# A minibinder against a bacterial nucleotidyltransferase domain, swap by swap

A tyrosine set among arginines on one helix is the landmark of this site. It belongs to the target, a bacterial nucleotidyltransferase domain-containing protein, and the binder facing it is a 93-residue minibinder.

Target sequence: MRDIDPELLNEAVRRIVQAMEPEQILLFGSRVWGQPTADSDIDLLIALNDASNQPTYRRAREAYRSLRGLALPIEIVVRTRNELMRAAQNSHSFERQALEHGQRLHG

Starting binder: MKNIEYFDAYLKDFGIRVKMRLDRKKRRLEANLYKDGKLVGHESQPLAKLSIIKAFEIVESGDFEIDAIQKENELDIGLKKGDLFAFAFVKLN

Backbone model:
Amino acid sequence: MRDIDPELLNEAVRRIVQAMEPEQILLFGSRVWGQPTADSDIDLLIALNDASNQPTYRRAREAYRSLRGLALPIEIVVRTRNELMRAAQNSHSFERQALEHGQRLHG
Amino acid sequence: MKNIEYFDAYLKDFGIRVKMRLDRKKRRLEANLYKDGKLVGHESQPLAKLSIIKAFEIVESGDFEIDAIQKENELDIGLKKGDLFAFAFVKLN
Repeated sequence: MRDIDPELLNEAVRRIVQAMEPEQILLFGSRVWGQPTADSDIDLLIALNDASNQPTYRRAREAYRSLRGLALPIEIVVRTRNELMRAAQNSHSFERQALEHGQRLHG
Repeated sequence: MKNIEYFDAYLKDFGIRVKMRLDRKKRRLEANLYKDGKLVGHESQPLAKLSIIKAFEIVESGDFEIDAIQKENELDIGLKKGDLFAFAFVKLN
């Protein structure tokens, strides 16, 4: 079983923090509660302050832009705190799973 | 389900034609940018598994939005259909 290169993951976190100043970054998905392989996605949830008013599309663009050129298969989801808490009211949402079982990488 | 998909679009504001190739098995996006028939940018980037699925769904729909933002010597290309989006970041030469 192959692990994520920790130096590359740390670099990804650093770039997101520098670009977006998030309140939290959570690792979720198969690498936390599944059976990952070397080619499994790295799923990151980026939680922003509620003062962030940009549409989801623009937030996602900025997050992906910060990671350009990095050789990791990263999937990004960006939420404000309110969006995250509201989505987590659904017990089947990935947001709730990330909050309950995710690995905190930042905040 | 196709393993290879192509996308060809003209970015009017930049005078650039974008040709993209998506590879589902390799989970890669390749983009070639042409201005006046000359190659002015090339990028090959890996995509997460969910990202390649979204990109295929967007392109296969045949009815999606494309935009671009130039930042310094790089063109940020976005594809969007409803809540689905995919991005490519291509250096210009």

Every structure and every effect on binding described here is computed, not measured.

The landmark is target Tyr64. At the start, binder Phe85, Phe87 and Phe89 lie along the target surface from Thr56 to Arg68, while binder Asp67, Glu74 and Asp76 pair with its arginines. Nearby, binder residues 48 to 54 meet target Asp41, Pro73 and Glu75, and binder Arg27 reaches target Asp39. All swaps are in the binder, and each variant is built from and compared with the working design, the best one so far.

## 1. Ser51 to Tyr

Following the swap of Ser51 to Tyr, the binder is predicted to bind about as strongly as before. This first-helix position loses its side-chain hydrogen bond to target Glu75, keeps the backbone one, and now rests against target Tyr64. The gain may offset the loss. Ser51 stays.

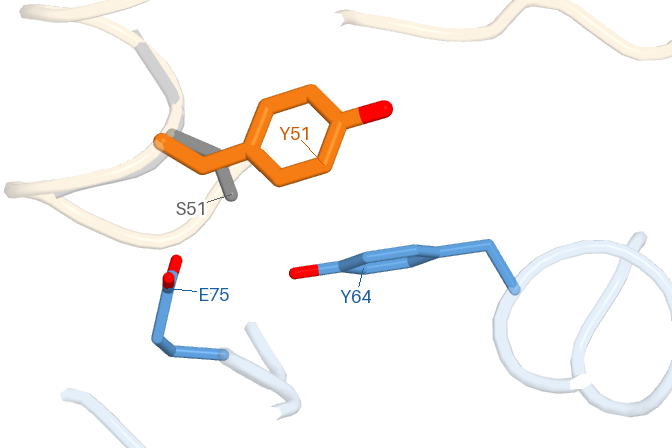
Ser51 to Tyr, with the old side chain gray, the new one orange, and target Tyr64 and Glu75 blue. The close-ups each come from a single predicted structure, whose polar contacts are dashed; a bond that most other predictions lack is treated as absent in the text.

## 2. Phe89 to Asp

Assuming Phe89 changes to Asp, the complex is expected to be far less stable. The ring, on strand 7, lies against target Tyr64, Arg65 and Arg68; with aspartate, the binder cannot be placed reliably at all. Arginines might seem to invite an acid, but their stems also offer packing surface, which probably matters more here. Phe89 is kept.

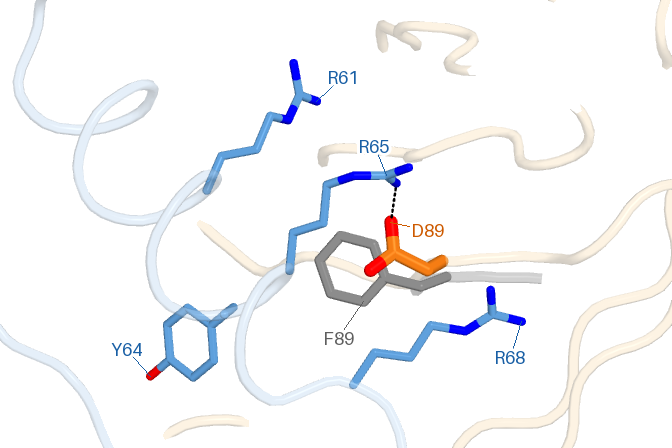
Phe89 to Asp, beside target Arg61, Tyr64, Arg65 and Arg68.

## 3. Lys71 to His

Swap Lys71 to His and predicted binding ends up much like the working design's. On strand 5, lysine puts a positive charge next to target Arg65. Histidine keeps the contact without the like charge, and binder Asp76 gains a backbone hydrogen bond to target Arg61, yet no clear benefit follows. The swap is not adopted.

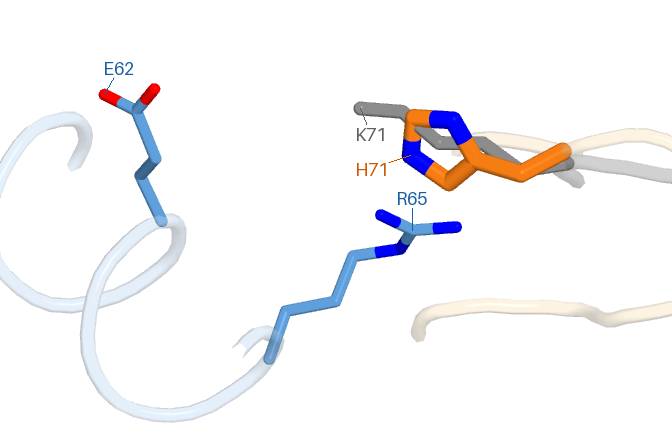
Lys71 to His, near target Glu62 and Arg65.

## 4. Lys54 to Arg

With Lys54 changed to Arg, the modelled binder holds the target more strongly. This helix position keeps its salt bridge to target Glu75 and adds a hydrogen bond to target Tyr64, although binder Ala48 and Phe85 shed some packing. Arginine's longer, forked side chain may help by spanning these partners. The variant becomes the working design.

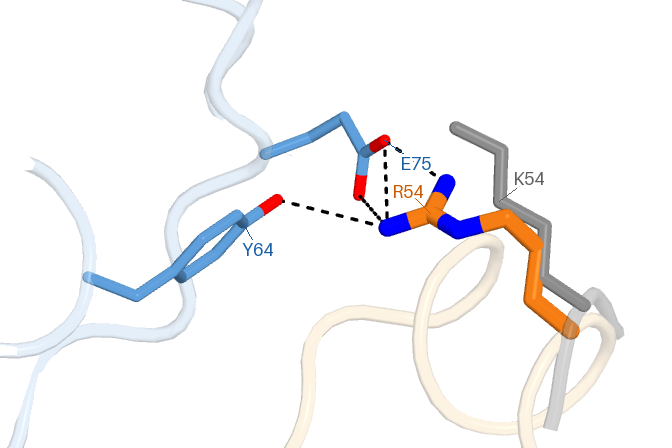
Lys54 to Arg, with target Tyr64 and Glu75.

## 5. Asp76 to Glu

If Asp76 changes to Glu, the computed complex is far less stable. This strand 6 residue still touches target Arg65 and pairs with its charge. However, binder Glu74 loses its salt bridge to that arginine, and binder Arg54 its hydrogen bond to target Tyr64. The longer acid may disturb its surroundings, though the contacts hardly explain so large a drop. Asp76 stays.

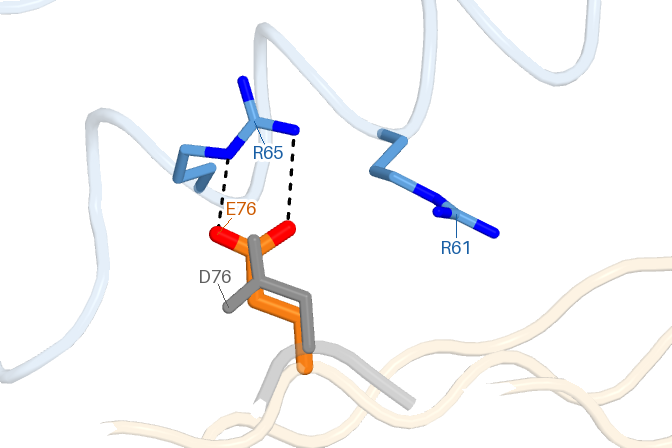
Asp76 to Glu, facing target Arg61 and Arg65.

## 6. Glu74 to Leu

Swap Glu74 to Leu and the result is a weaker predicted binder. Leucine, on strand 6, still leans on target Arg68 but cannot form glutamate's salt bridges to target Arg65 and Arg68. Binder Ala48 also parts from target Ile74 and Glu75. A greasy side chain may be a poor match for this charged patch. Glu74 is retained.

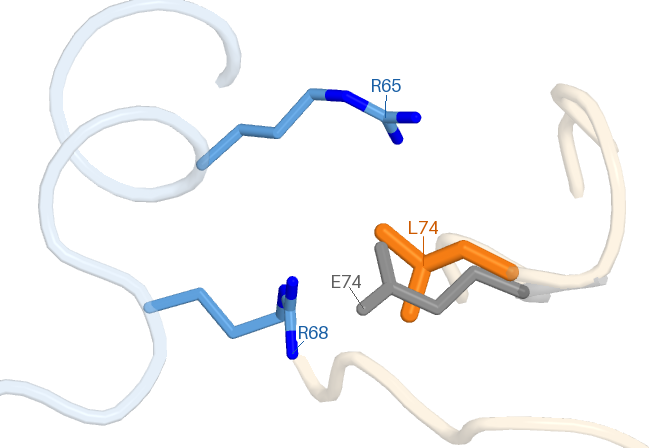
Glu74 to Leu, beside target Arg65 and Arg68.

## 7. Phe89 to Tyr

Following Phe89 to Tyr, the binder is predicted to bind more weakly. The ring still covers target Tyr64, Arg65 and Arg68, and its hydroxyl bonds to the backbone of that Arg65. Contacts are gained elsewhere too, so they do not explain the decline. Stripping water from the hydroxyl may cost more than its bond repays. Phe89 stays.

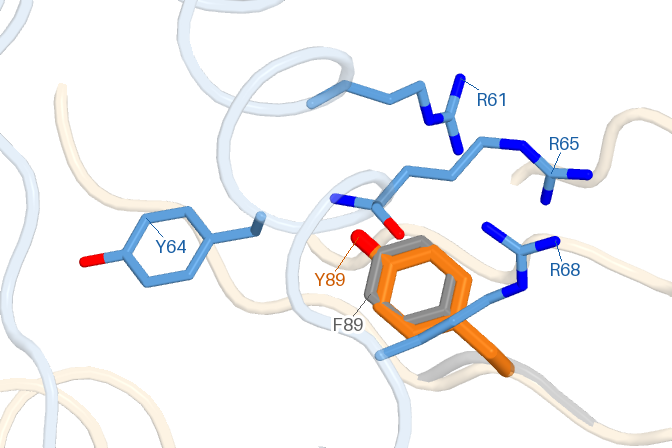
Phe89 to Tyr, among target Arg61, Tyr64, Arg65 and Arg68.

## 8. Leu50 to Ala

Assuming Leu50 changes to Ala, the complex is expected to be more stable. Like leucine, alanine touches target Glu75 and makes a backbone hydrogen bond to target Asp41. No new contact accounts for the gain; perhaps a small side chain lets the start of the binder's helix settle more easily. Ala50 joins Arg54 in the working design.

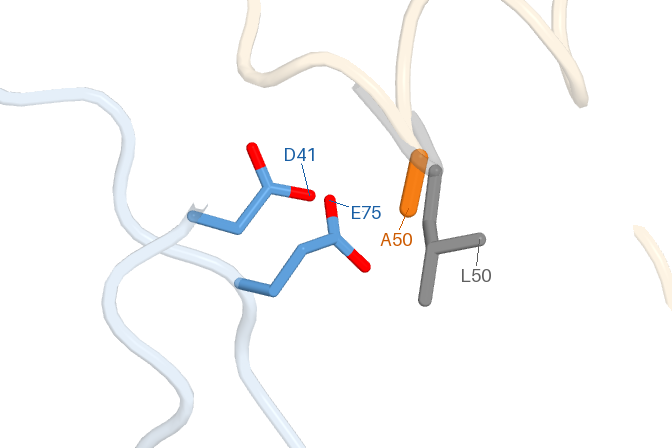
Leu50 to Ala, next to target Asp41 and Glu75.

## 9. Lys71 to His

Swap Lys71 to His in this newer background and predicted binding is about unchanged. Histidine now hydrogen-bonds to target Arg65, but binder Glu74 and Asp76 lose their salt bridges to it, with Asp76 turning to target Arg61. This looks like an even exchange of partners, and Lys71 remains.

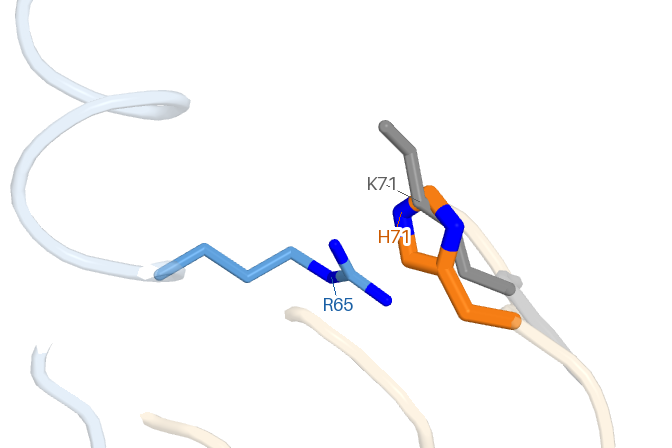
Lys71 to His, alongside target Arg65.

## 10. Asp67 to Tyr, Phe85 to Asn and Phe87 to Tyr

Following Asp67 to Tyr, Phe85 to Asn and Phe87 to Tyr, predicted binding is far weaker. Beforehand, binder Asp67 bonds to target Tyr57 and Arg61, while the phenylalanines together cover target Tyr57, Ala60, Arg61 and Tyr64. Afterwards no trustworthy arrangement of the complex emerges. Making the nonpolar patch more polar is a plausible cause, but no single swap can be blamed. All are discarded.

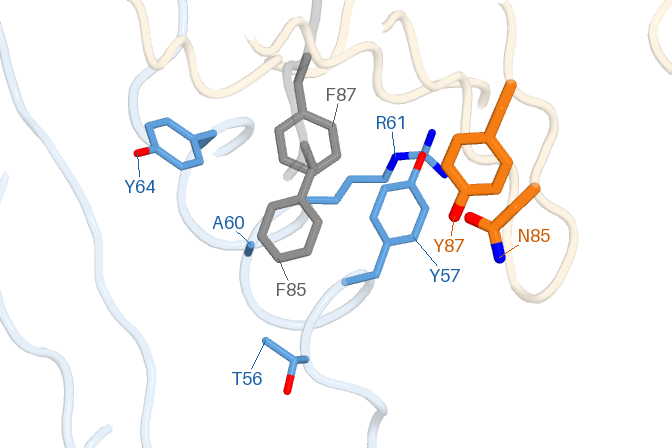
Phe87 to Tyr and Phe85 to Asn, overlaid on the earlier design's pose, with target Thr56, Tyr57, Ala60, Arg61 and Tyr64.

## 11. Arg27 to Glu, Ile69 to Val and Asp76 to Glu

If the binder acquires Arg27 to Glu, Ile69 to Val and Asp76 to Glu, the modelled complex is less stable. Binder position 27 lets go of target Asp39, as one acid facing another might, and the shorter Val69 only grazes target Arg61. Binder Glu76 keeps the salt bridge to target Arg65, while binder Glu74 again loses its own. These effects cannot be separated, and none of the swaps is kept.

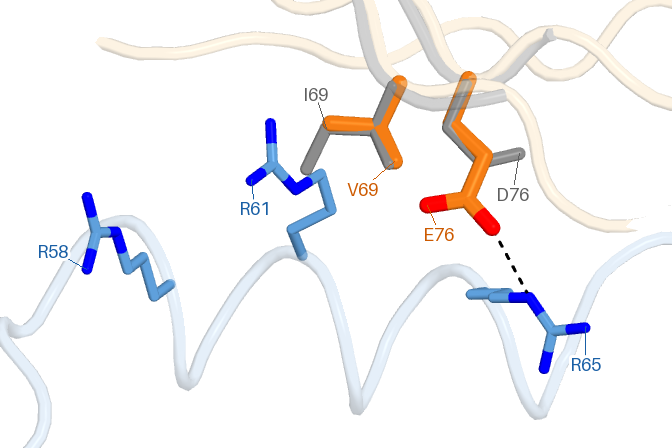
Asp76 to Glu and Ile69 to Val, with target Arg58, Arg61 and Arg65.

## 12. Ala48 to Ser

Swap Ala48 to Ser and the binder is expected to bind much as the working design does. This loop residue still sits against target Pro73 and Glu75, and now hydrogen-bonds to the latter. Serine seems small enough to fit, but its bond may merely replace one to water. Ala48 stays.

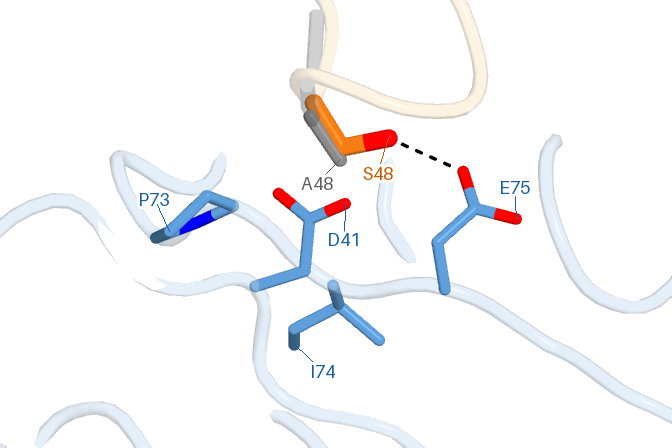
Ala48 to Ser, near target Asp41, Pro73, Ile74 and Glu75.

## 13. Ile69 to Phe

After Ile69 to Phe, computed binding is about as strong as before. Either side chain reaches from strand 5 to target Arg61, though with the ring present binder Asp67 loses its salt bridge to that arginine. The position appears to tolerate bulk without rewarding it, so Ile69 remains.

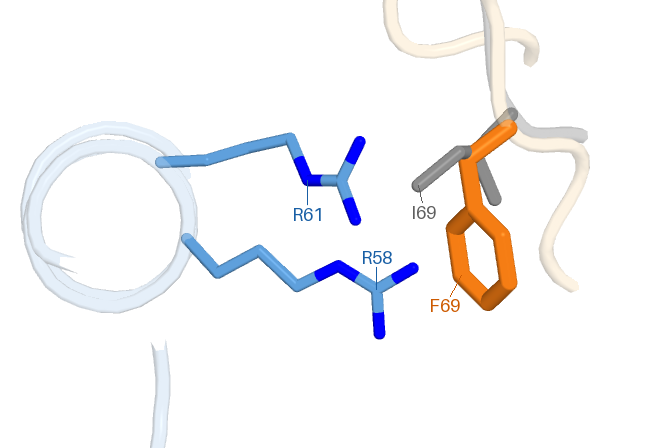
Ile69 to Phe, beside target Arg58 and Arg61.

## 14. Glu74 to Asn

Assuming Glu74 changes to Asn, the complex is predicted to be about as stable as before. Asparagine gives up the salt bridges and only brushes target Arg65 and Arg68. This suggests that leucine's penalty came from its nonpolar character or shape more than from the missing charge. Glu74 stays.

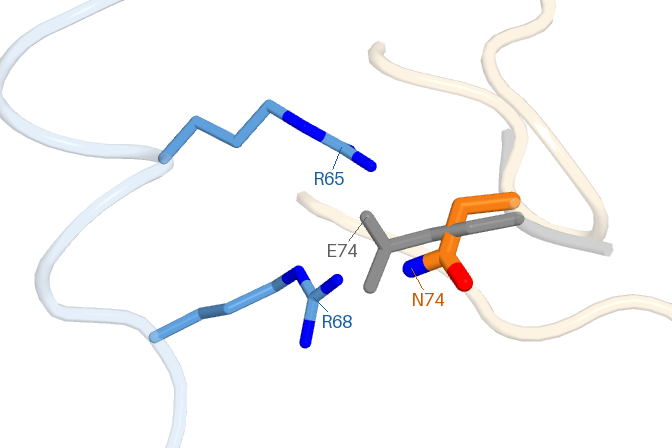
Glu74 to Asn, with target Arg65 and Arg68.

## 15. Gly78 to Tyr

Swap Gly78 to Tyr and predicted binding ends up weaker. Glycine, on strand 6, scarcely meets target Tyr57 and Arg61. The new ring presses on that Tyr57, but binder Asp67 loses its hydrogen bond to it and its salt bridge to target Arg61. The added bulk probably crowds this polar network. Gly78 is kept.

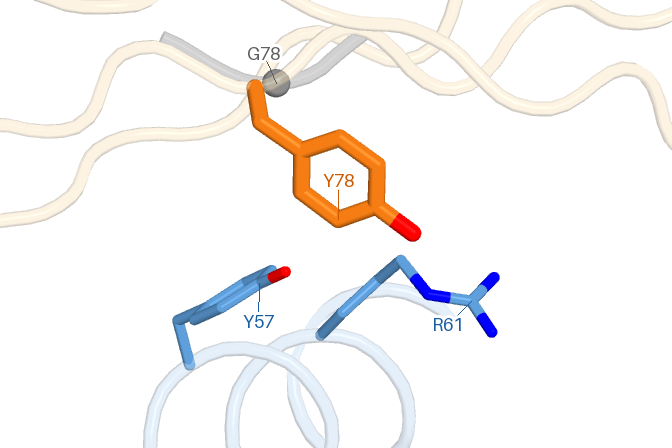
Gly78 to Tyr, facing target Tyr57 and Arg61.

## 16. Met1 to Glu, Arg54 to Lys and Lys71 to His

Following Met1 to Glu, Arg54 to Lys and Lys71 to His, the binder is predicted to bind more strongly. Binder residue 1 makes no lasting target contact in either form. Binder Arg54 no longer shows its bond to target Tyr64 by this stage, and lysine preserves the salt bridge to target Glu75. Binder His71 replaces a like charge with a hydrogen bond to target Arg65, while binder Asp76 shifts its salt bridge from there to target Arg61.

Histidine alone made little difference, so the gain cannot be assigned to it, and the contacts leave the cause open. All three swaps enter the working design.

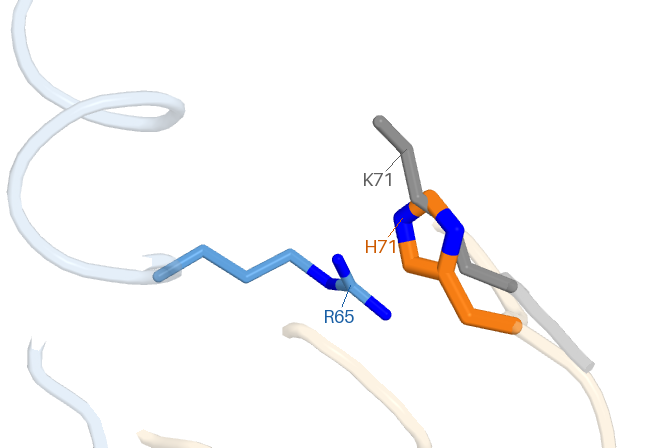
Lys71 to His, shown with target Arg65.

## 17. Lys80 to Trp

If Lys80 changes to Trp, the complex is expected to be less stable. Either residue reaches target Tyr57 from strand 6, but with tryptophan, binder Asp67 loses its hold on that tyrosine and binder Phe85 leaves target Thr56. As at binder position 78, a large ring seems to displace useful neighbours. Lys80 stays.

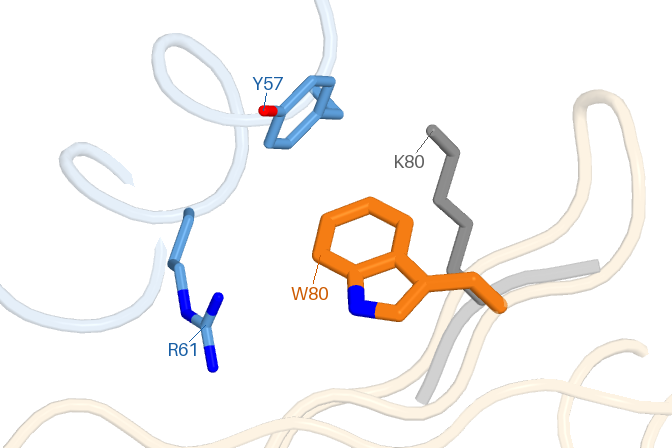
Lys80 to Trp, near target Tyr57 and Arg61.

## 18. His71 to Ala

Swap His71 to Ala and the modelled binder comes out weaker. Alanine is too short to keep histidine's packing and hydrogen bond with target Arg65. Binder Asp76 regains its salt bridge to that arginine, apparently without making up the loss. Direct contact here seems to matter, and His71 is retained.

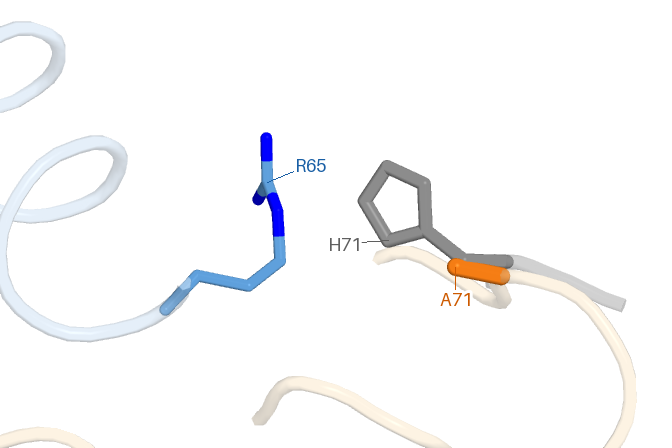
His71 to Ala, opposite target Arg65.

## 19. Ala48 to Arg

Following Ala48 to Arg, predicted binding is far weaker. Where alanine simply touches target Pro73, arginine also meets target Ile74 and bonds to the backbones of target Leu67 and Leu72. Meanwhile, binder Ser51 loses its hydrogen bonds to target Glu75, and binder Arg27 its bond to the backbone of target Asp39. Accommodating the long side chain probably pulls this region out of line. Ala48 stays.

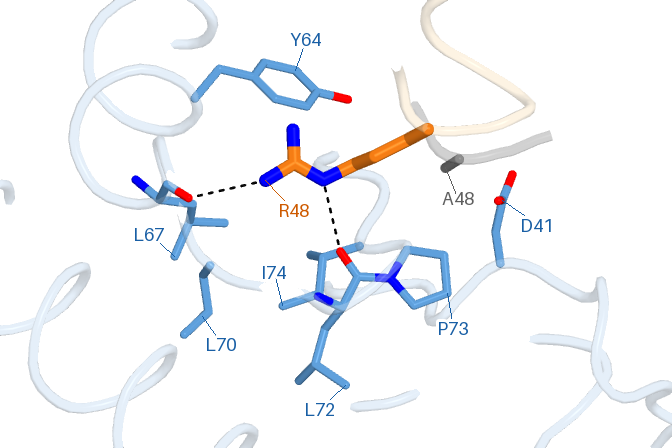
Ala48 to Arg, with target Asp41, Tyr64, Leu67, Leu70, Leu72, Pro73 and Ile74.

## The resulting design

The best design is variant 16, predicted to bind far better than the start and with a confidently modelled interface. It carries Met1 to Glu, Leu50 to Ala and Lys71 to His, with position 54 back at lysine.

Final binder: EKNIEYFDAYLKDFGIRVKMRLDRKKRRLEANLYKDGKLVGHESQPLAKASIIKAFEIVESGDFEIDAIQHENELDIGLKKGDLFAFAFVKLN

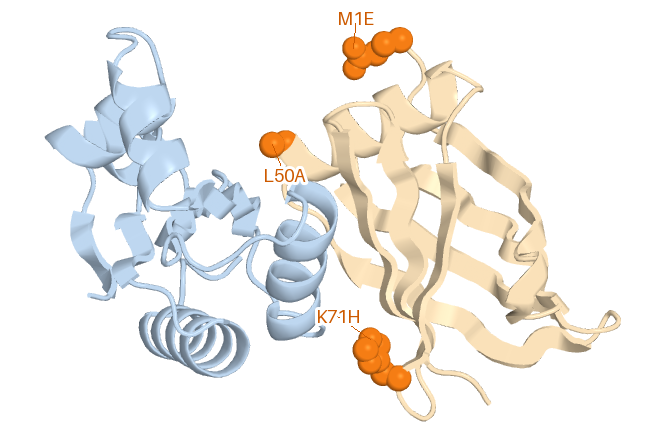
The whole final complex, target pale blue and binder pale orange, with side chains that differ from the start as orange spheres.

## What this target wants

The predictions favor a nonpolar aromatic strip, binder Phe85, Phe87 and Phe89, across the target helix bearing Tyr57 and Tyr64. The evidence is clearest at binder position 89, where even an added hydroxyl costs; 85 and 87 were changed only as part of a group.

Around that strip they favor polar partners of suitable length for the target's arginines: binder Asp67 and Asp76 toward target Arg61, and binder His71, better than alanine though alone no better than lysine, toward target Arg65. Binder position 76 prefers aspartate to glutamate, while 74 accepts glutamate or asparagine more readily than leucine.

Toward the target's acids, Asp39, Asp41 and Glu75, the favored binder offers positive side chains at 27 and 54, backbone hydrogen bonds from 49 to 51, and small residues at 48 and 50. The predictions argue against arginine at binder position 48 and large rings at 78 or 80, each of which touches the target at the expense of its neighbours' hydrogen bonds.